Researcher: This site on a ketosteroid isomerase-like protein from Pseudoteredinibacter mixes greasy tryptophan, proline and methionine side chains with charged ones. How does a nanobody cover the first kind while satisfying the second?

The target is MSAHDKEAIELVYKTLVKSLLKKDFTKARALYVEQGAYVKPDGELTQNDDELHSELERFSTIIANMNLLKRSIHIVDDTALVVVAWHWADDPSDTPEPQRAIDVLRKSACGEWQFIIDNPMGL

The starting nanobody is QVQLQESGGGLVQAGGSLRLSCVASGRITSKDITVWFRQAPGKERKFVAAIFGKVTYYAESVKGRFTISRDNAKNTVHLQMNSLKPEDTAVYYCHSRRNSLGLSYWGKGTQVTVSS

A model of the two together, with the target as the first chain:
């Protein structure tokens, strides 16, 4: 059961990356719950769909430069805490320091996993 | 040790321009999130602008007037401030965050004074 859920969550991330690379914001937005939010640089959440869309547009401009190192998925019931370690692909360091995203996903009544909080800056 | 140094503040008349710089040394890379905050006397520190990778963010009160940019070769973030208003008067702070460790670093601030 948990292994199946982890695979489903991995597919959500893969779909998000593909959608952002293609700038398919309709498909990307569908991966978030209706009240889904993004943590902005000032530490506040997006408050509406227009702000979330703006963040997805910004995300699409950097996604190709984000190299995944590891995704750690922790599931309790219908809630997942996901910690994503990644680094900038063009970091010139021999040992680039990883960045950390900290995301929350929810499994819907129909069994689909969706983002509640997207937090790629790890704020 | 990581150090942030702001420069470029000063006294300017309304409508004028200033260019702030934030130079990082040590282990913080210019690709980390860098934020400019400002604080007027007796007020809370407020967000001005941020840069994360190549993505930029602006407070509504400065959008169209201020531009944040990064010079990776010099490990420097700039804040170009045009069409300055008296309400922009504040100490401007550079803040950088190392995401993986949850550590943050602040500069000492640079005073910007806009006279009417």
């Amino acid at each position: 059961m948990s292994a199946h859920d982890k695979e489903a969550i991995e597919l959500v991330y893969k779909t998000l990356v593909k959608s952002l690379l293609k700038k398919d914001f309709t498909k990307a937005r569908a991966l978030y719950v209706e009240q889904g939010a993004y943590v902005k640089p000032d530490g506040e959440l997006t408050q509406n769909d227009d702000e979330l869309h703006s963040e997805l547009e910004r995300f699409s401009t950097i996604i190709a430069n984000m190299n995944l190192l590891k995704r750690s998925i922790h599931i309790v019931d219908d809630t997942a805490l996901v910690v994503v370690a990644w680094h900038w692909a063009d970091d010139p360091s021999d040992t680039p320091e990883p960045q950390r995203a900290i995301d929350v996903l929810r499994k819907s009544a129909c069994g689909e996993w969706q983002f509640i909080i997207d937090n790629p800056m790890g704020l | 040790q990581v150090q942030l140094q702001e420069s470029g503040g000063g006294l300017v008349q309304a409508g004028g321009s200033l260019r702030l710089s934030c130079v990082a040394s040590g282990r913080i890379t210019s690709k980390d999130i860098t934020v400019w905050f400002r604080q007027a006397p007796g007020k809370e520190r407020k967000f001005v602008a941020a840069i994360f990778g190549k993505v930029t963010y602006y407070a509504e009160s400065v959008k169209g007037r201020f531009t944040i940019s990064r010079d990776n070769a010099k490990n420097t973030v700039h804040l170009q401030m045009n069409s300055l208003k008296p309400e922009d008067t504040a100490v401007y702070y550079c803040h950088s965050r190392r995401n993986s460790l949850g550590l943050s670093y602040w500069g000492k601030g640079t005073q910007v004074t806009v006279s009417s």

Modeller: Every structure and outcome here is a computed estimate, and none has been measured. Numbering runs sequentially along each chain, without an antibody scheme.

Researcher: In CDR2, the binder's Tyr57 rests against target Pro41 and Arg58 and hydrogen-bonds to Glu55. Does Y57H weaken or strengthen the grip?

Modeller: It is predicted to weaken it greatly. No reliable binding arrangement emerges, perhaps because the smaller, more polar ring covers too little surface.

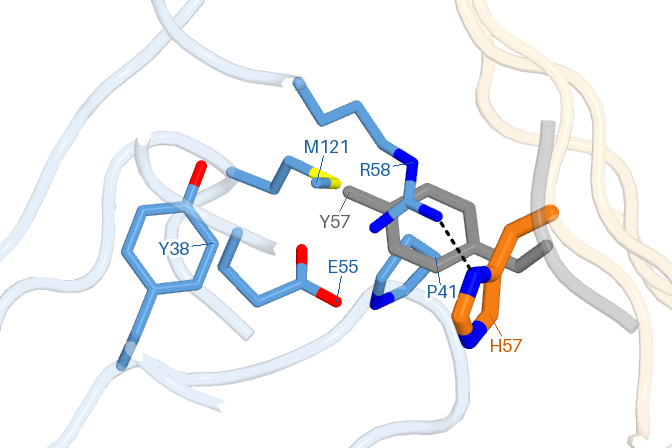
Y57H near target Pro41, Glu55 and Arg58, with the old side chain gray, the new one orange and target residues blue. These views use one predicted model apiece and draw its polar contacts as dashes; only those that persist from model to model count as bonds in the text.

Researcher: Also in CDR2, Phe52 touches target Ile62, Trp86, Trp88 and Met121, while Val55 touches Arg58 and Ile62. Does F52L+V55D hurt binding?

Modeller: Yes, predicted binding suffers badly, and the complex cannot be placed with confidence. Either losing the ring or putting a charge beside target Ile62 could be responsible.

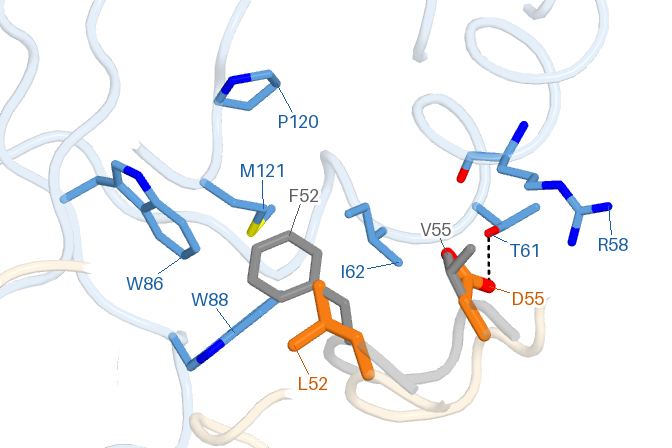
F52L+V55D with target Arg58, Ile62, Trp86 and Trp88.

Researcher: Does F52N alone, at that same hydrophobic cluster, bind more tightly than the starting design?

Modeller: No, predicted binding is weaker, again without a dependable pose. A small amide is probably a poor match for the target's two tryptophans.

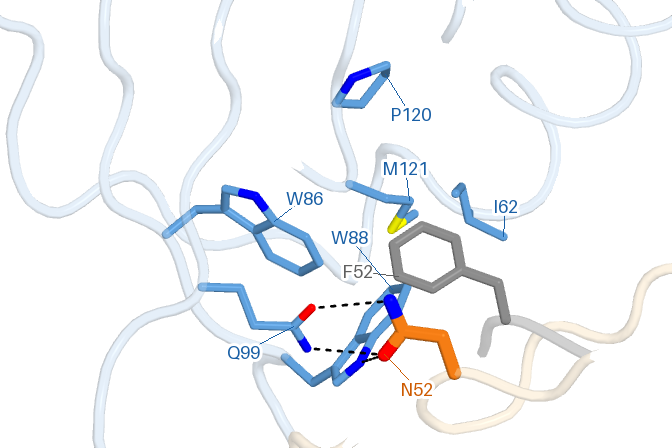
F52N with target Ile62, Trp86, Trp88 and Met121.

Researcher: F52W+R98N changes that ring along with CDR3's Arg98, which has no steady target contact. Is it a weaker or stronger partner?

Modeller: Stronger, the prediction suggests, and it becomes the best design so far. Trp52 touches target Trp86, Trp88, Pro120 and Met121 and hydrogen-bonds to Gln99, while Asn98 makes no lasting contact. The larger ring plausibly fills the cluster better, though the substitutions are not separated.

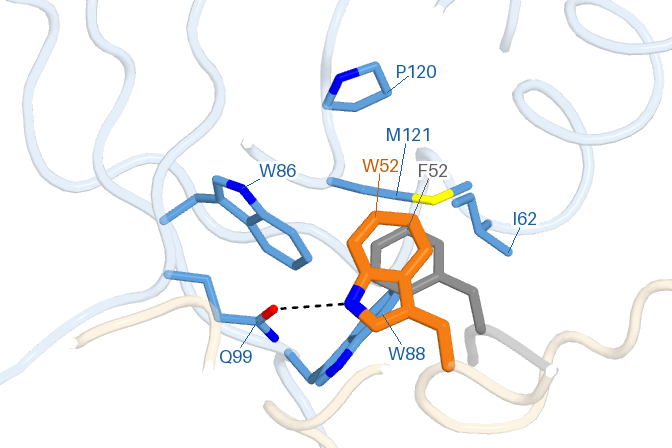
F52W with target Trp86, Trp88, Gln99, Pro120 and Met121.

Researcher: In that design, the binder's Tyr57 lies on target Pro41, Arg58 and Met121, without its bond to Glu55. Can Y57W out-bind it?

Modeller: Yes, by a wide predicted margin, so Trp57 is carried forward. It keeps those contacts and hydrogen-bonds to target Glu55, and binder Val35 now reaches Pro41. The indole seems to combine a broad face with a well-placed donor.

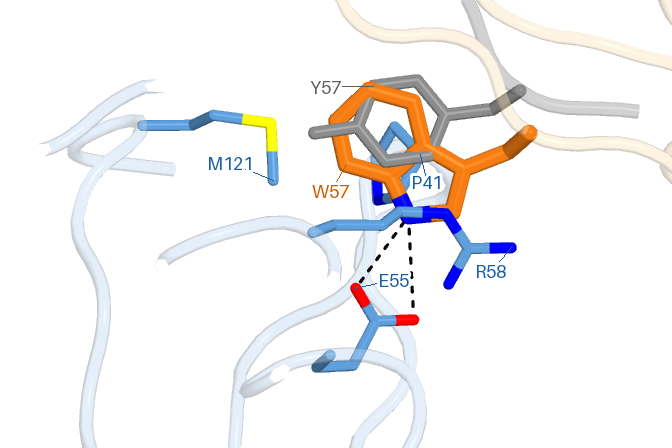
Y57W with target Pro41, Glu55, Arg58 and Met121.

Researcher: In CDR1, Lys31 now touches target Gln99, and Ile33 touches Pro41 and Met121. Does K31R+I33Y leave affinity intact?

Modeller: No, predicted affinity drops sharply. Arg31 forms a salt bridge with target Asp90, and Tyr33 adds Leu123 and a bond to Pro41's backbone. However, binder Val35 leaves Pro41 and binder Asn99 loses its bond to Gln99. The bulky ring may disturb the fit, but arginine could contribute.

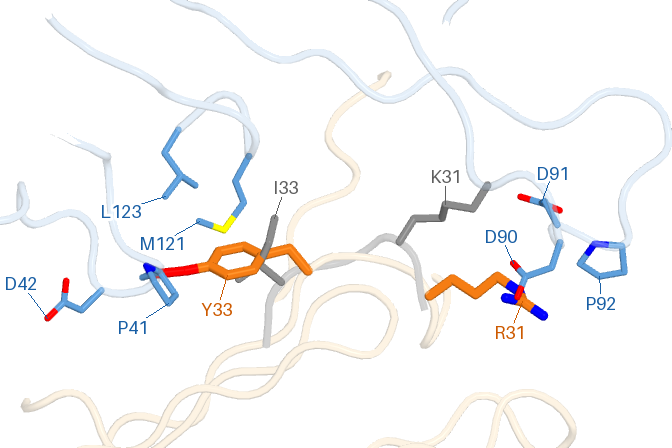
K31R+I33Y with target Pro41, Asp90, Met121 and Leu123.

Researcher: T29D+I33L changes that isoleucine and CDR1's Thr29, which only grazes target Asp94. Does the grip weaken or strengthen?

Modeller: It strengthens in the prediction, giving a new best design so far. Leu33 reaches target Leu123 as well as Pro41 and Met121. Asp29 sits near the like-charged target Asp91, and binder Trp52 and Asn99 lose bonds to Gln99. Leucine's packing is the likelier benefit, though it is not isolated.

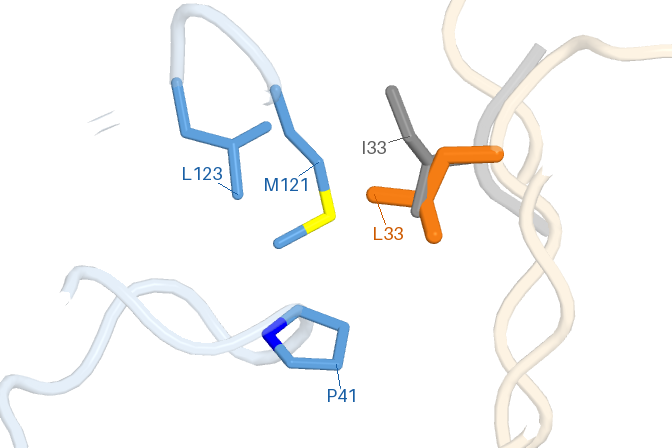
I33L with target Pro41, Met121 and Leu123.

Researcher: CDR2's Lys54 leans on target Ile62. CDR3's Ser100 touches target Glu97 and hydrogen-bonds to the backbone there and at Pro98. Does K54R+S100A hurt?

Modeller: No, predicted binding is essentially unchanged, and neither substitution is kept. Arg54 pairs with target Asp90, while Ala100 merely touches Glu97. The changes might cancel, or both might matter little.

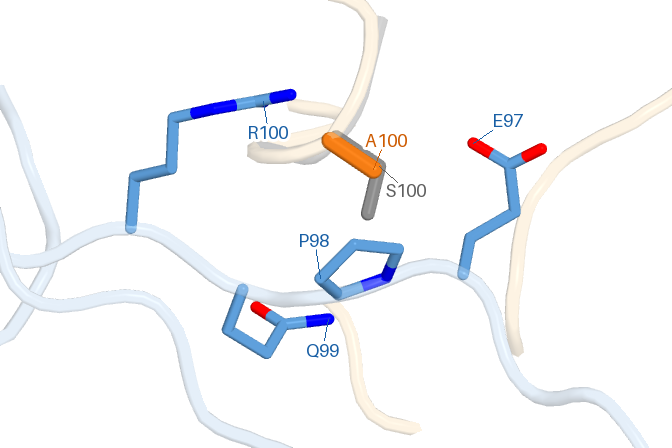
S100A with target Glu97 and Pro98.

Researcher: The binder's Lys31 now lies against target Trp88 and forms a salt bridge with Asp90. With Lys54 still on Ile62, does K31N+K54Y bind more tightly?

Modeller: No, modelled binding is far weaker. Asn31 hydrogen-bonds to target Trp88's backbone and to Gln99, and Tyr54 bonds to Thr61's backbone and touches Ile62 and Trp88. Yet the salt bridge goes, and binder Leu33, Val35 and Phe37 lose contact with Met121, Pro41 and Asp42 respectively. The new bonds may come at the expense of the central packing.

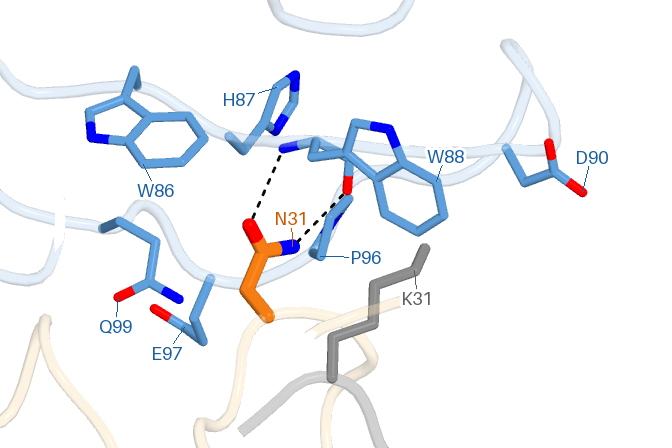
K31N with target Trp88, Asp90 and Gln99.

Researcher: K31E+V55N replaces the same lysine and the binder's Val55, which rests on target Arg58. Weaker or stronger?

Modeller: Much weaker, according to the prediction. Asn55 hydrogen-bonds to target Thr61 and Arg58's backbone, but Glu31 finds no stable partner, and binder Val35 and Phe37 lose their contacts again. Repulsion from target Asp90 is plausible, although Asn55 may share the blame.

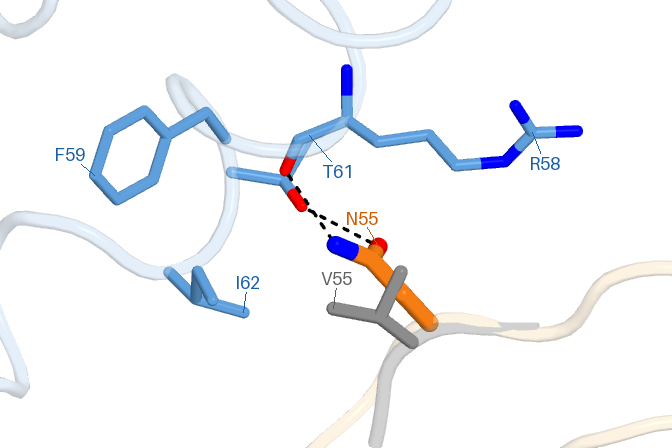
V55N with target Arg58, Thr61 and Ile62.

Researcher: CDR2's Thr56 bonds to target Arg58 through its own backbone, and binder Ser100 bonds to the Glu97 and Pro98 backbone. Can T56V+S100F out-bind the best design so far?

Modeller: No, the prediction is a tie, so it is set aside. Val56 keeps the bond, which needs no particular side chain. Phe100 lies along target Pro98, Gln99 and Arg100, with a backbone bond to the last, but brings no evident net gain.

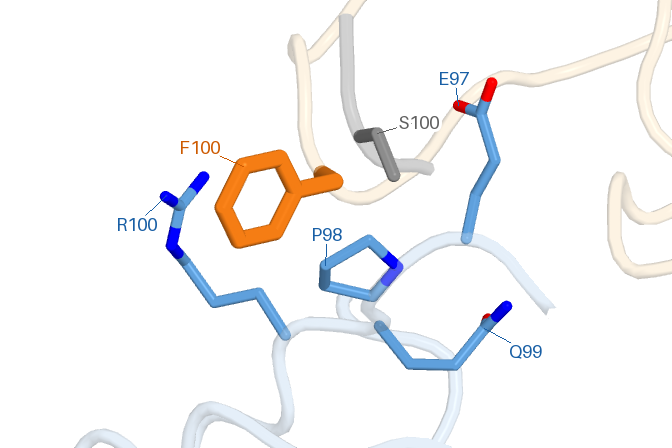
S100F with target Pro98, Gln99 and Arg100.

Researcher: Does S100A alone, removing the hydroxyl beside target Glu97 and Pro98, leave affinity intact?

Modeller: Yes, predicted affinity is intact, and serine stays. Ala100 touches target Glu97 without either hydrogen bond, so those bonds seem dispensable, perhaps because water serves as well. This also suggests that K54R made little difference.

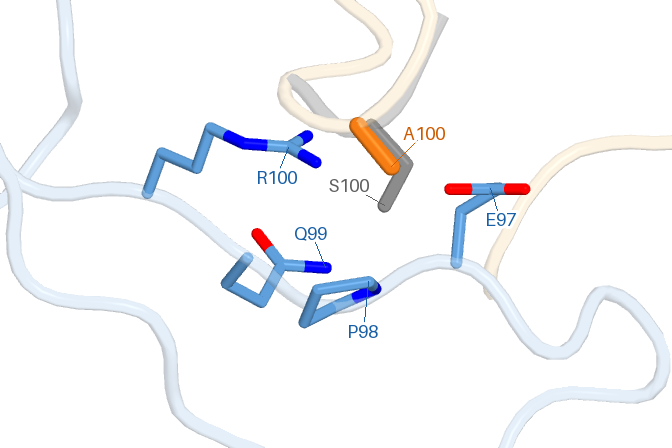
S100A with target Glu97, Pro98 and Gln99.

Researcher: V55L lengthens the binder side chain resting on target Arg58. Does that weaken or strengthen the grip?

Modeller: Neither, the modelled grip is about the same, and valine stays. Leu55 also reaches target Ile62, but that extra contact apparently adds little.

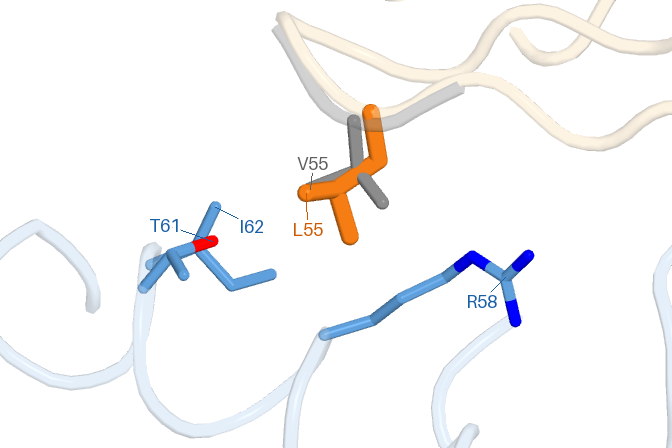
V55L with target Arg58 and Ile62.

Researcher: The binder's Trp57 covers target Pro41, Arg58 and Met121 and bonds to Glu55. CDR3's Asn99 touches target Gln99 and bonds to the backbone of Arg100 and Met121. Does W57F+N99S hurt?

Modeller: Yes, it hurts predicted binding. Phe57 and Ser99 keep the packing partners but none of those hydrogen bonds, and binder Val35 leaves Pro41. Phenylalanine has no side-chain donor and serine is probably too short, so either could account for the loss.

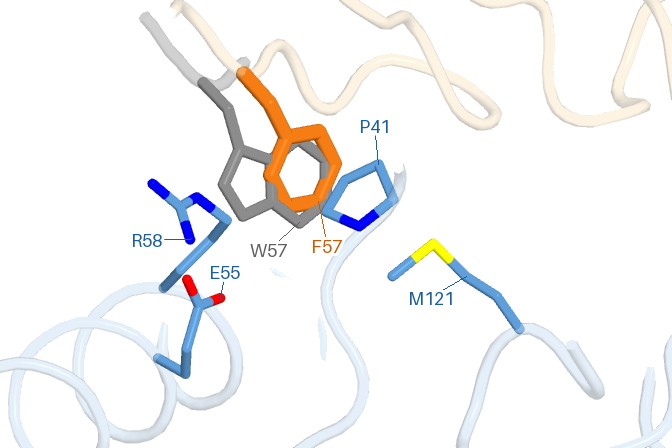
W57F with target Pro41, Glu55, Arg58 and Met121.

Researcher: The binder's Leu33 nestles against target Pro41, Met121 and Leu123. Does L33F bind more tightly?

Modeller: No, computed binding is far weaker. Phe33 touches the same residues and binder Phe47 gains Pro41, but binder Val35 and Phe37 come away from Pro41 and Asp42. The ring may prop the surfaces apart, which would also fit the design containing Tyr33.

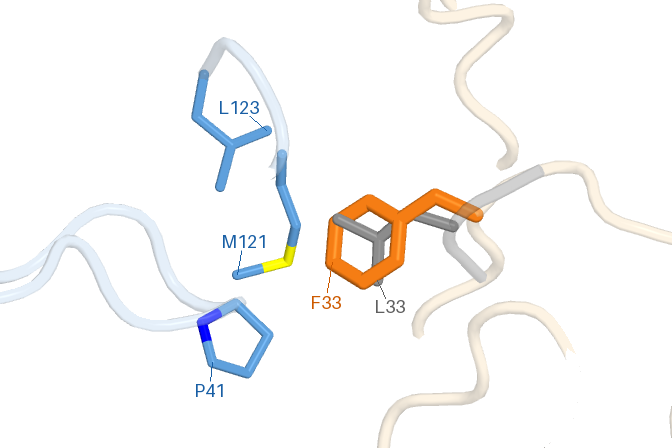
L33F with target Pro41, Met121 and Leu123.

Researcher: W57Y restores the original residue where the binder's tryptophan meets target Pro41, Glu55, Arg58 and Met121. Weaker or stronger?

Modeller: Far weaker, it appears from the prediction. Tyr57 keeps its packing partners but misses target Glu55, while binder Val35 and Thr56 lose their holds on Pro41 and Arg58. Tryptophan's shape and donor probably help seat its neighbours. The contacts do not explain why this fares worse than W57F+N99S.

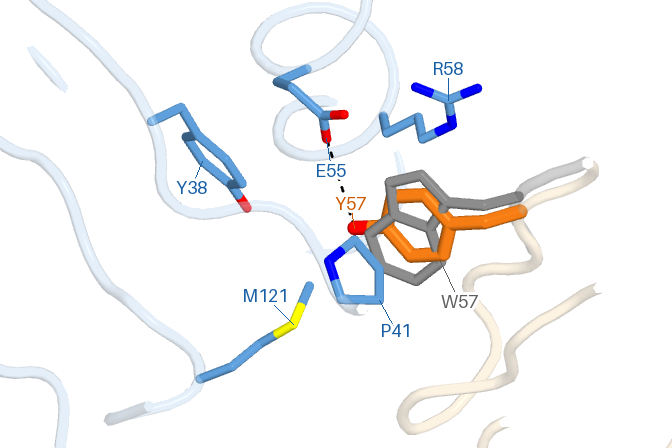
W57Y with target Pro41, Glu55, Arg58 and Met121.

Researcher: S100P puts proline where the binder's serine bonds to the backbone of target Glu97 and Pro98. Can it out-bind the best design so far?

Modeller: No, it ties in the prediction and is not kept. Pro100 touches target Glu97, Pro98 and Gln99 without hydrogen bonds, further suggesting a tolerant position.

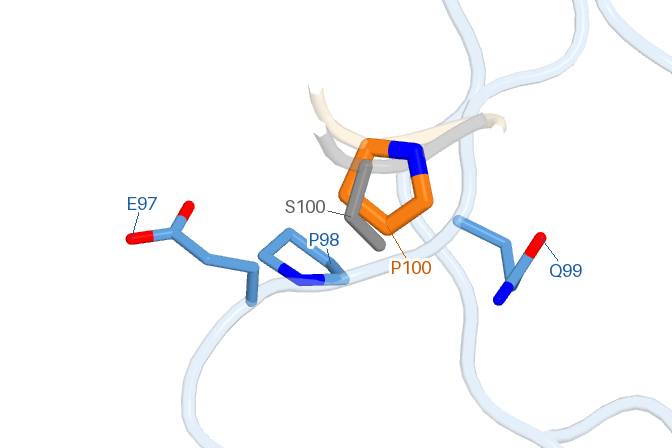
S100P with target Glu97, Pro98 and Gln99.

Researcher: Which design is best overall?

Modeller: The one carrying T29D+I33L+F52W+Y57W+R98N, which has a confidently modelled interface and is predicted to bind far better than the start.

Its sequence is QVQLQESGGGLVQAGGSLRLSCVASGRIDSKDLTVWFRQAPGKERKFVAAIWGKVTWYAESVKGRFTISRDNAKNTVHLQMNSLKPEDTAVYYCHSRNNSLGLSYWGKGTQVTVSS

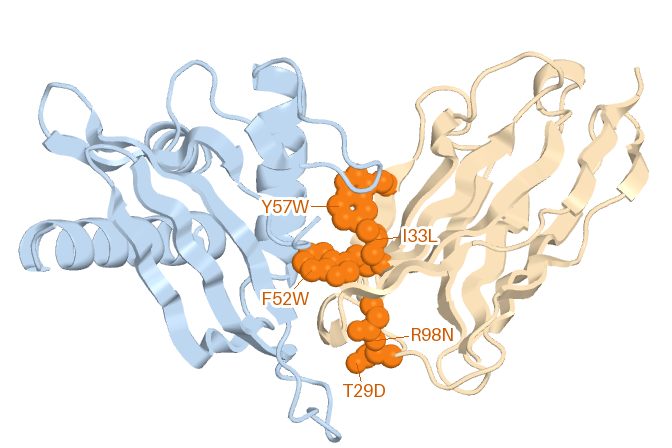
The final complex, with the target pale blue, the binder pale orange and side chains that differ from the start as orange spheres.

Researcher: What does this target want from a binder?

Modeller: The predictions favor two large aromatic residues in CDR2. The clearest is Trp57, covering target Pro41, Arg58 and Met121 while donating a hydrogen bond to Glu55. Trp52 appears to suit the cluster of target Ile62, Trp86, Trp88, Pro120 and Met121. At binder position 33, they favor an aliphatic residue such as leucine against target Pro41, Met121 and Leu123.

Binder Lys31, paired with target Asp90, and binder Asn99, bonded to the target's backbone, look worth keeping, though neither is changed alone. Binder position 100 accepts varied side chains, and 55 takes valine or leucine.

The predictions argue against smaller residues at binder positions 52 and 57, aromatic rings at 33, and new polar contacts that come with looser packing around target Pro41 and Asp42.